Reading a nanobody interface on SdhE

An aspartate on a helix of SdhE, flanked by glutamates, lay at the centre of the site studied here, and several side chains of the starting nanobody converged on it. SdhE is an FAD assembly factor from Pseudomonadota. The structures and outcomes below were all computed predictions, not measurements.

Target sequence: MPQEIDPQARRRRVQYRANHRGTKEMDILLGRFADATLEQMTAGELVLFEQMLALPDPQLDGWIRGDQPPEIFADLIERIRAFHRF

Starting nanobody: QVQLVESGGGLVQAGDSLRVSCAGSGFTGPPVRMGWFRQAPGKEREFVASIGIEGLIYYADSVRGRFTISRDNAESMMYLQMNSLKPEDTAVYYCAAYERFAPSARDADYFAYWGQGTQVTVSS

Structure prediction before any mutation:
């Protein structure tokens, strides 16, 4: 059977996870970015963002604030930095 | 339509420096990532360096510390300053770019646009 390919369900899941990080700061960093950008993402971009959101917030926060991210997330982190004008 | 044009290649001696440039046109906005790849005769094309729209840089281990990549988004230019050149750096150097973020900063398969290349030859 093909894997789930309902992009609307994936967008809802990603939007929920980005907005429910457990701290207001991380909700703002990830949730506001998701709210502004998810409808414009391709399927590949959504999968990548979902993969990144599964990682621990201290790591994501460090990457967003200037630490070198792993190559897989480099472009996405740069887009999040640009959104918040870091 | 997107075009990438390399310049600045040439013949130099081992230990010399050389700067190659890439001029881009036809992008609707600055590309997400630009990079340099190279291909020596009889070898597969290999990653050299890439730089993202916000300046995040990755280098191949073989060039780290000797090469410096930079980009000028306003002028649609990318540069590769190559110091301490070795005969092993002899190759055609290709400029490449893409506009959608990708799960890799060095995998050639994600780079949508390519220049025709500029030859760099390092003699001993």
């Amino acid at each position: 059977m093909p894997q789930e390919i309902d992009p609307q369900a994936r967008r809802r899941r990603v939007q929920y996870r980005a907005n429910h990080r457990g701290t207001k700061e991380m909700d703002i960093l990830l949730g506001r970015f998701a709210d502004a950008t998810l409808e414009q993402m391709t399927a590949g971009e959504l999968v990548l963002f979902e993969q990144m959101l599964a990682l621990p917030d201290p790591q994501l926060d460090g990457w967003i604030r200037g630490d070198q991210p792993p190559e897989i997330f480099a472009d996405l982190i740069e887009r999040i930095r640009a959104f918040h004008r870091f | 339509q997107v075009q990438l044009v390399e310049s600045g290649g040439g013949l130099v001696q081992a230990g010399d420096s050389l700067r190659v440039s890439c001029a881009g046109s036809g992008f609707t906005g600055p590309p997400v990532r630009m990079g340099w790849f190279r291909q020596a005769p009889g070898k597969e094309r290999e990653f050299v360096a890439s730089i993202g729209i916000e300046g995040l840089i990755y280098y191949a281990d073989s060039v780290r510390g000797r090469f410096t990549i930079s980009r000028d988004n306003a002028e649609s230019m990318m540069y590769l300053q190559m110091n301490s050149l070795k005969p092993e750096d002899t190759a055609v150097y290709y400029c490449a770019a893409y506009e959608r973020f990708a799960p890799s900063a060095r995998d050639a398969d994600y780079f949508a646009y390519w220049g025709q290349g500029t030859q760099v030859t390092v003699s001993s």

Residues were numbered sequentially along each chain, without an antibody numbering scheme. The central aspartate was the target's Asp75, with Glu71 and Glu78 on either side. The binder's CDR1 met Asp75, CDR2 lay along the stretch from Gln68 to Ala82, and CDR3 reached from Glu71 across to Glu45. Each trial made one substitution in the reference, meaning the best design so far, which at first was the starting nanobody.

Trial 1 changed Arg100 to Asp in the binder's CDR3, giving what was likely a poorer binder than the reference. The arginine had formed a salt bridge with the target's Glu45, packed against Thr42 and Glu45, and hydrogen-bonded to the backbone of Gln40. With aspartate, no reliable pose emerged. A short, negative side chain probably could not reach those partners and would be repelled by Glu45, so Arg100 stayed.

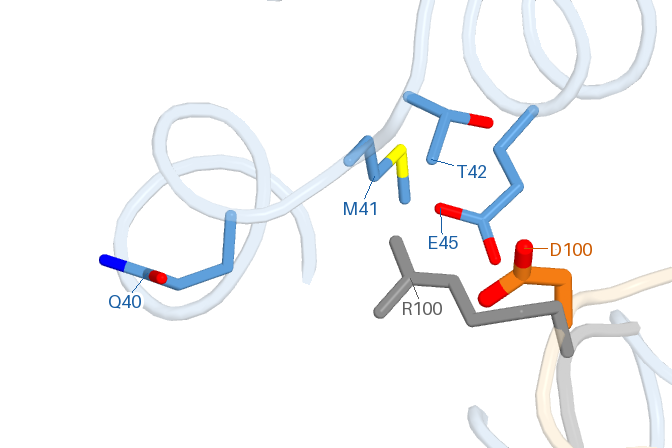
Arg100 to Asp near Gln40, Met41, Thr42 and Glu45, with the old side chain gray, the new one orange and target residues blue, as in all close-ups. The close-ups each come from a single predicted structure, whose polar contacts are dashed; only those that persist from model to model count as bonds in the text.

In trial 2, Ala105 to Leu in CDR3 was expected to weaken binding. Alanine had rested against the target's Glu71. Leucine kept that contact, reached Ala74 and made a backbone hydrogen bond to Glu71, while the binder's Phe101 gained one to Glu45. These added contacts did not explain the decline, though the larger side chain may have been awkward to accommodate. Alanine was retained.

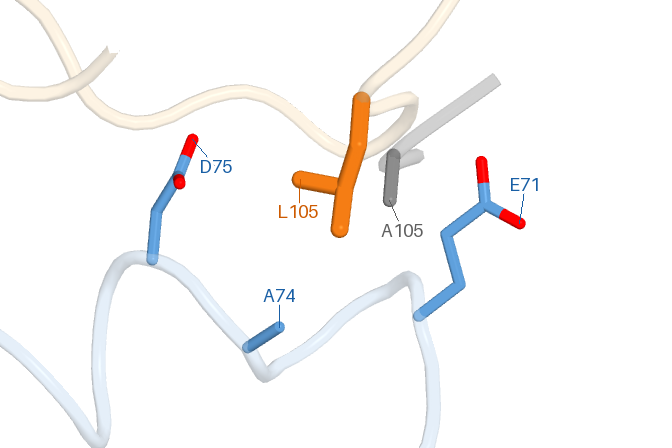
Ala105 to Leu beside the target's Glu71, Ala74 and Asp75.

Trial 3, Ala102 to Lys in CDR3, rendered the binder more potent than the reference in the prediction. Both residues hydrogen-bonded to the target's Asp75 through the backbone, and lysine added no direct contact. Its positive charge may have suited the acidic surroundings, but the contacts themselves offered no explanation. Lys102 was carried forward in the new reference.

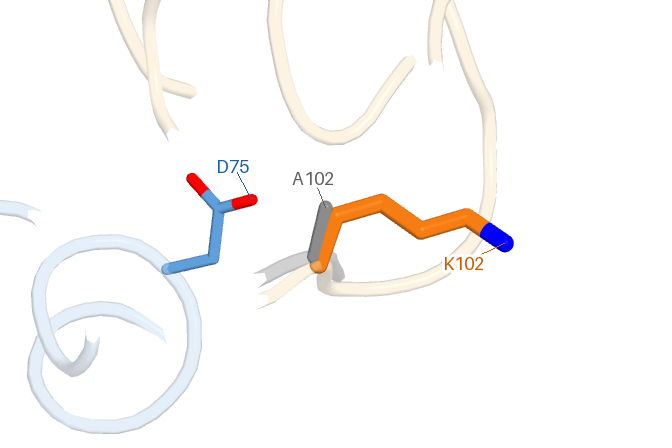
Ala102 to Lys with the target's Asp75.

Against that reference, Tyr98 to His in CDR3 was predicted in trial 4 to leave binding about the same. Tyrosine had both packed against the target's Asp75 and hydrogen-bonded to it, whereas the smaller histidine kept only the bond. Elsewhere, the binder's Val32 gained contact with Arg79, Gly55 lost its backbone bond to Glu78, and Arg100 drew away from Thr42. The tyrosine's packing seemed dispensable, but the reference did not change.

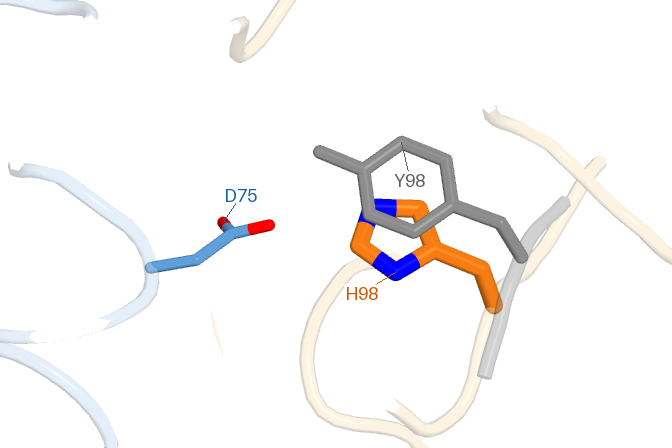
Tyr98 to His facing the target's Asp75.

When trial 5 introduced Ala105 to Glu, the model showed much looser binding. In the current reference, this CDR3 alanine lay against the target's Glu71 and made a backbone hydrogen bond to it. The glutamate variant could not be placed with confidence. Taken with the leucine result, this suggested that the position had little room, and that an acid beside Glu71 added repulsion to crowding. Ala105 remained.

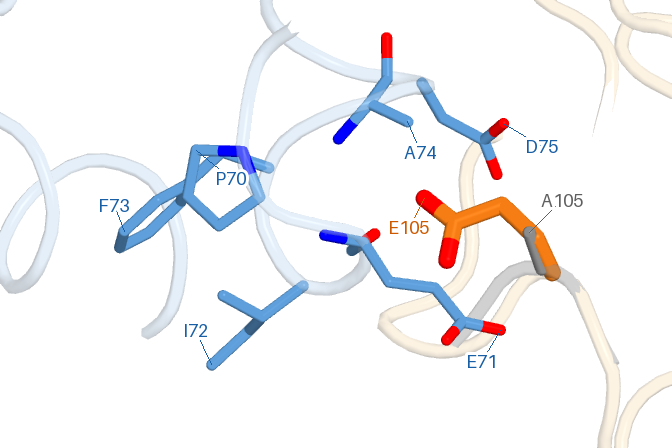
Ala105 to Glu, laid onto the earlier design's pose, along the target's Pro70 to Asp75.

Trial 6 changed Tyr98 to Arg and likely made a better binder than the reference. The tyrosine's hydrogen bond and packing with the target's Asp75 gave way to a salt bridge. The binder's Val32 also picked up contact with Arg79, while Ile53 lost a backbone bond to Glu78. Arginine is a natural partner for a carboxylate, although a new contact alone could not establish the cause of the gain. Arg98 joined Lys102 in the reference.

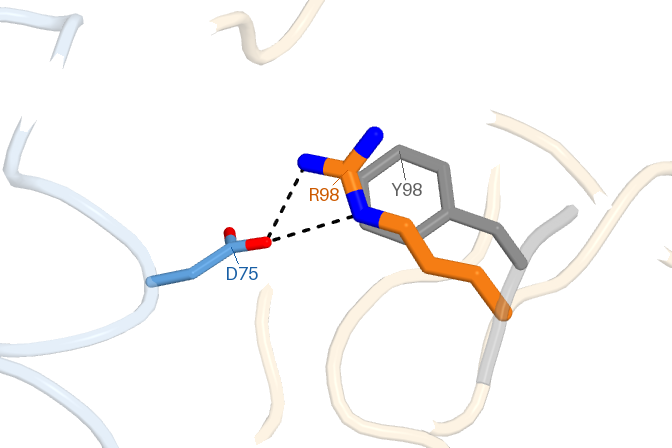
Tyr98 to Arg at the target's Asp75.

In trial 7, Tyr58 to Thr in CDR2 was expected to weaken binding sharply. The tyrosine had hydrogen-bonded to the target's Gln68 and laid its ring against Glu71 and Ala74. Threonine only grazed Glu71, and the binder's Ser104 and Ala105 both lost their hydrogen bonds to that glutamate. The ring therefore appeared to support neighbouring CDR3 contacts as well as its own, and it was kept.

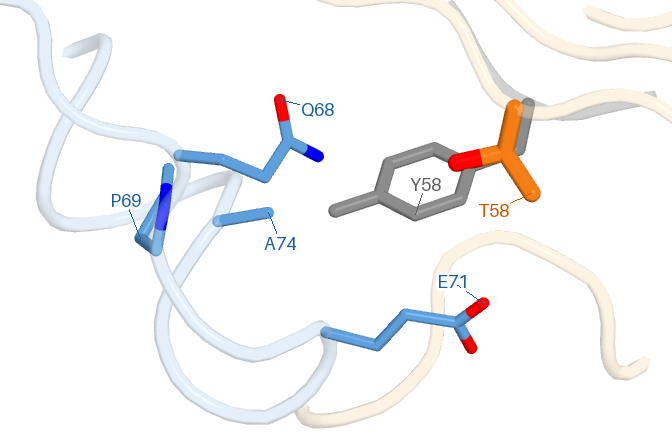
Tyr58 to Thr among the target's Gln68, Pro69, Glu71 and Ala74.

Trial 8, Lys102 to Arg, left the binder less potent than the reference by prediction. The backbone hydrogen bond to the target's Asp75 persisted, as did the positive charge. Charge alone thus could not account for the preference at this position. The broader guanidinium group may have fitted less well, but the contacts did not distinguish the two, and lysine stayed.

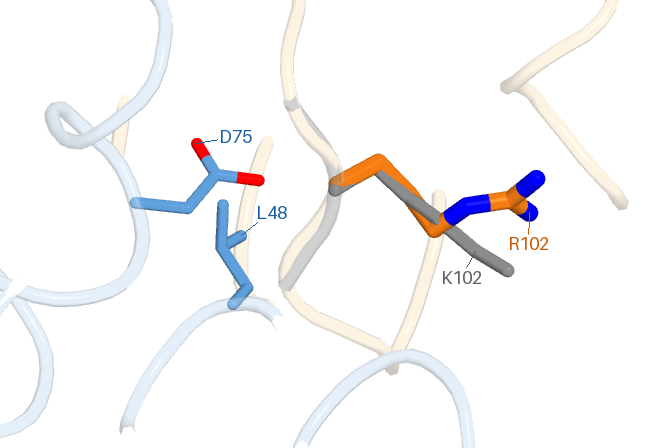
Lys102 to Arg near the target's Leu48 and Asp75.

Against the reference, Arg106 to Phe in CDR3 was predicted in trial 9 to make a far poorer binder. Arginine had packed against the target's Glu71 and formed a salt bridge with it, and phenylalanine preserved only the packing. The binder's Ala105 also lost its packing there, although Tyr58 gained a hydrogen bond to the backbone of Pro69. Covering a carboxylate with a nonpolar ring while removing its counter-charge was probably costly. Arg106 was retained.

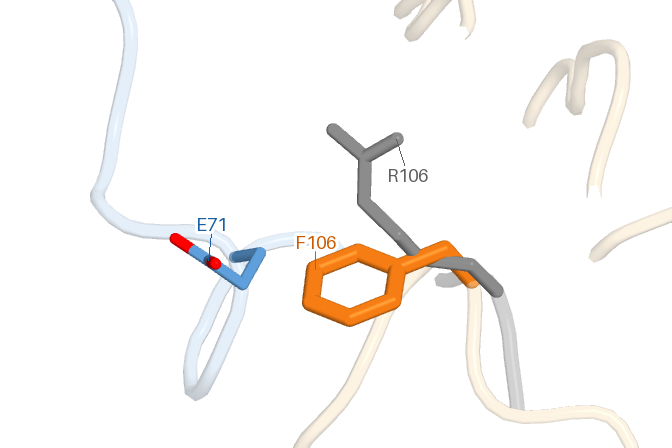
Arg106 to Phe beside the target's Glu71.

With Tyr58 to Arg introduced in trial 10, the computed result was far looser binding. No dependable pose replaced the one in which tyrosine bonded to the target's Gln68 and covered Glu71 and Ala74. Arginine offered length and a charge complementary to Glu71, yet these did not suffice. As with threonine, the missing aromatic ring was a plausible cause, and Tyr58 stayed.

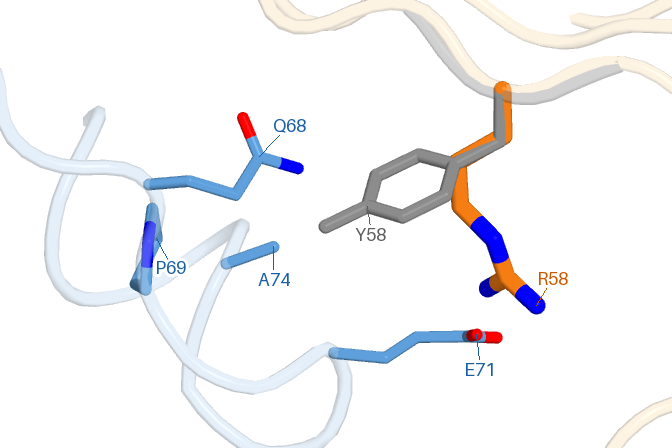
Tyr58 to Arg, overlaid on the earlier design's pose, with the target's Gln68, Pro69, Glu71 and Ala74.

Trial 11 changed Gly52 to Asn in CDR2, likely producing a much poorer binder than the reference. Glycine had only brushed the target's Glu78, yet the variant yielded no trustworthy pose. Glycine takes up minimal space and permits unusual backbone angles, either of which might have helped the following CDR2 residues settle against Glu78. It was kept, a reminder that a residue can matter while touching very little.

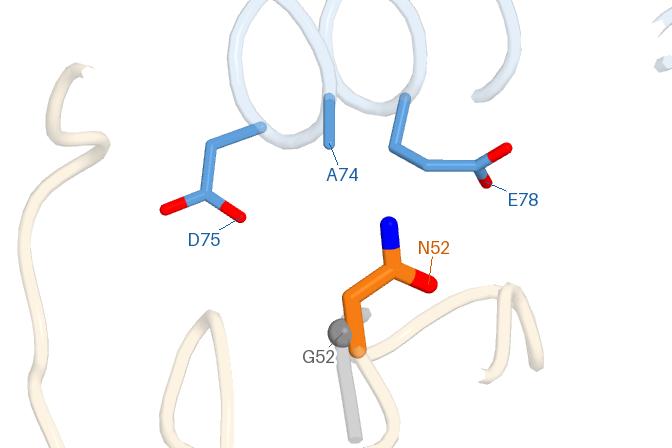
Gly52 to Asn near the target's Ala74, Asp75 and Glu78.

In trial 12, Arg98 to Asn was expected to leave binding roughly as it was. The salt bridge to the target's Asp75 disappeared, and asparagine made only marginal contact there. This argued against crediting the earlier gain to the salt bridge alone. Perhaps shedding an aromatic ring mattered, since histidine had merely matched tyrosine, but the contacts left the question open. The reference kept Arg98.

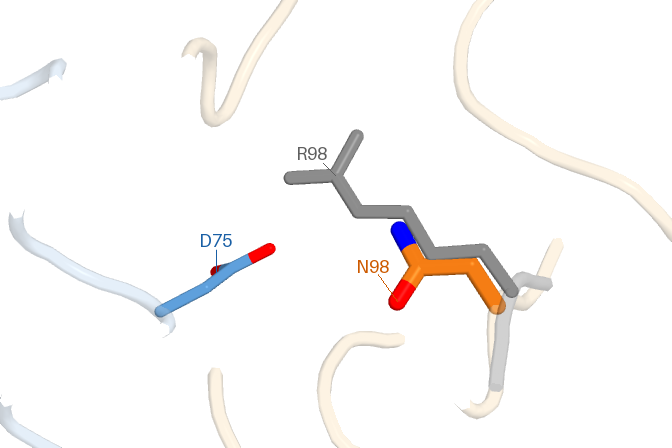
Arg98 to Asn opposite the target's Asp75.

Trial 13, Val32 to Arg in CDR1, rendered the modelled binder far less potent than the reference. Valine had packed against both Asp75 and Arg79 of the target. Arginine still touched Asp75 but brought its positive charge close to Arg79. The binder's Ile57 and Tyr58 gained contacts around Gln68 and Pro69, while Ile53 lost contact with Glu78, and Arg100 and Phe101 each lost an interaction with Glu45. Repulsion and bulk probably shifted the binder, even on this largely acidic face. Valine remained.

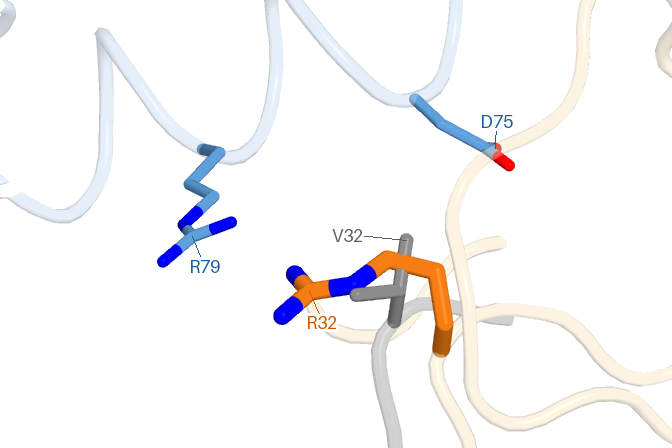
Val32 to Arg with the target's Asp75 and Arg79.

Against the reference, Tyr58 to Asn was predicted in trial 14 to leave a much weaker binder. Asparagine can form hydrogen bonds, but it was presumably too short to reach the target's Gln68 while covering Glu71 and Ala74, and no convincing pose was found. Short polar and long charged replacements alike pointed to the value of the tyrosine, which again stayed.

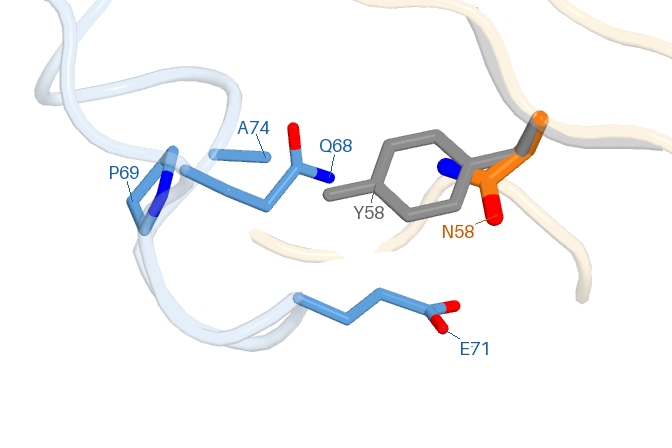
Tyr58 to Asn, placed on the earlier design's pose, near the target's Gln68, Pro69, Glu71 and Ala74.

When trial 15 introduced Ser104 to Leu in CDR3, predicted binding became far looser. Serine had hydrogen-bonded to the target's Glu71, and the leucine variant had no well-defined pose. Leucine lacks a hydroxyl and is much bulkier, so it may have both removed a polar partner and crowded the loop. Ser104 was retained.

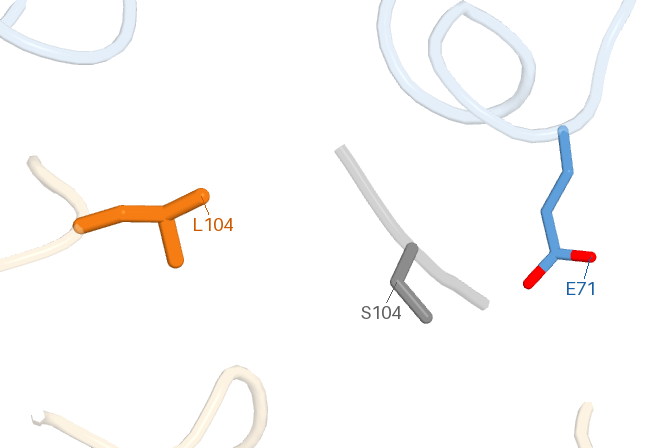
Ser104 to Leu, superimposed on the earlier design's pose, by the target's Glu71.

Trial 16 changed Val32 to Thr, giving what was likely a better binder than the reference. Threonine, nearly the same shape as valine, preserved the packing against the target's Asp75 and Arg79 and added a hydrogen bond to Arg79. The binder's Ile53 also gained contact with Ala82. A small, neutral, polar group seemed to suit this spot between opposite charges, where arginine had fared badly. Thr32 entered the reference.

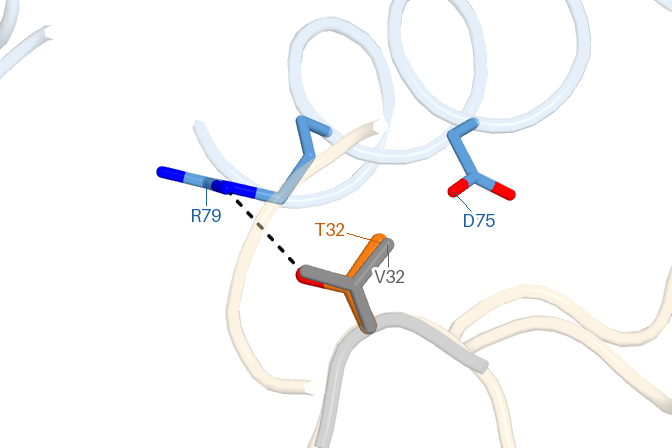
Val32 to Thr alongside the target's Asp75 and Arg79.

In trial 17, Phe101 to Leu in CDR3 was expected to leave binding about level. Phenylalanine had nestled among the target's Met41, Glu45, Leu48, Asp75, Leu76 and Arg79. Leucine no longer reached Met41 or Leu48 but kept the rest, including the backbone bond to Glu45. The binder's Pro30 gained a backbone bond to Arg79, while Thr32 lost its packing on Arg79, Ile53 its contact with Ala82, and Tyr58 its bond to Gln68. The pocket apparently accepted a smaller hydrophobic residue, but Phe101 stayed.

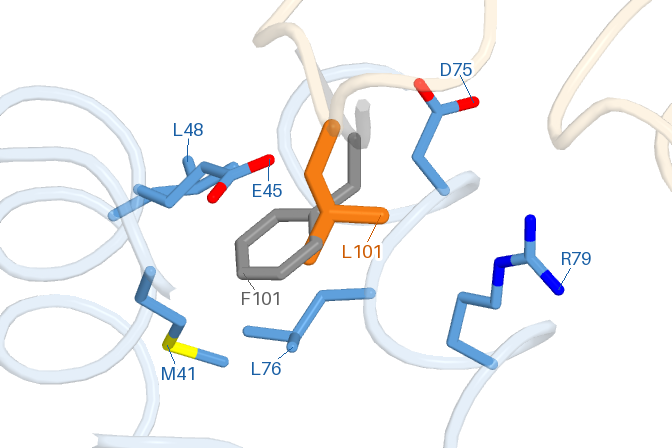
Phe101 to Leu among the target's Met41, Glu45, Leu48, Asp75, Leu76 and Arg79.

The best design overall was the one from trial 16, combining Val32 to Thr, Tyr98 to Arg and Ala102 to Lys. It was predicted to bind far better than the starting nanobody, with a confidently modelled interface.

Final sequence: QVQLVESGGGLVQAGDSLRVSCAGSGFTGPPTRMGWFRQAPGKEREFVASIGIEGLIYYADSVRGRFTISRDNAESMMYLQMNSLKPEDTAVYYCAARERFKPSARDADYFAYWGQGTQVTVSS

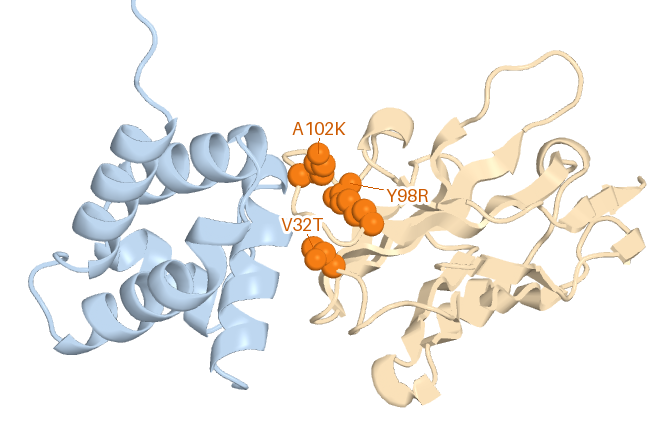
The final complex, with the target pale blue, the binder pale orange and the side chains that differ from the start as orange spheres.

Taken together, the predictions favored a binder that met the target's acids with well-placed positive or polar partners: Arg100 at Glu45, and Arg106 and Ser104 at Glu71. The binder's Arg33 bridged Asp75 and Glu78, and its CDR2 backbone bonded to Glu78, though Arg33 itself was never varied. Shape also seemed to count, with tyrosine at binder position 58 over the target's Glu71 and Ala74, and phenylalanine or leucine at 101 in the pocket by Leu76. Around the target's Asp75, the favored binder residues were threonine at 32, arginine or asparagine at 98, and lysine at 102.

The predictions disfavored acids facing the target's Glu45 or Glu71, a positive charge beside its Arg79, and nonpolar replacements for the partners of Glu71. They also argued against giving up the binder's Tyr58 or enlarging its Gly52 or Ala105, where the smallest side chains appeared to fit best.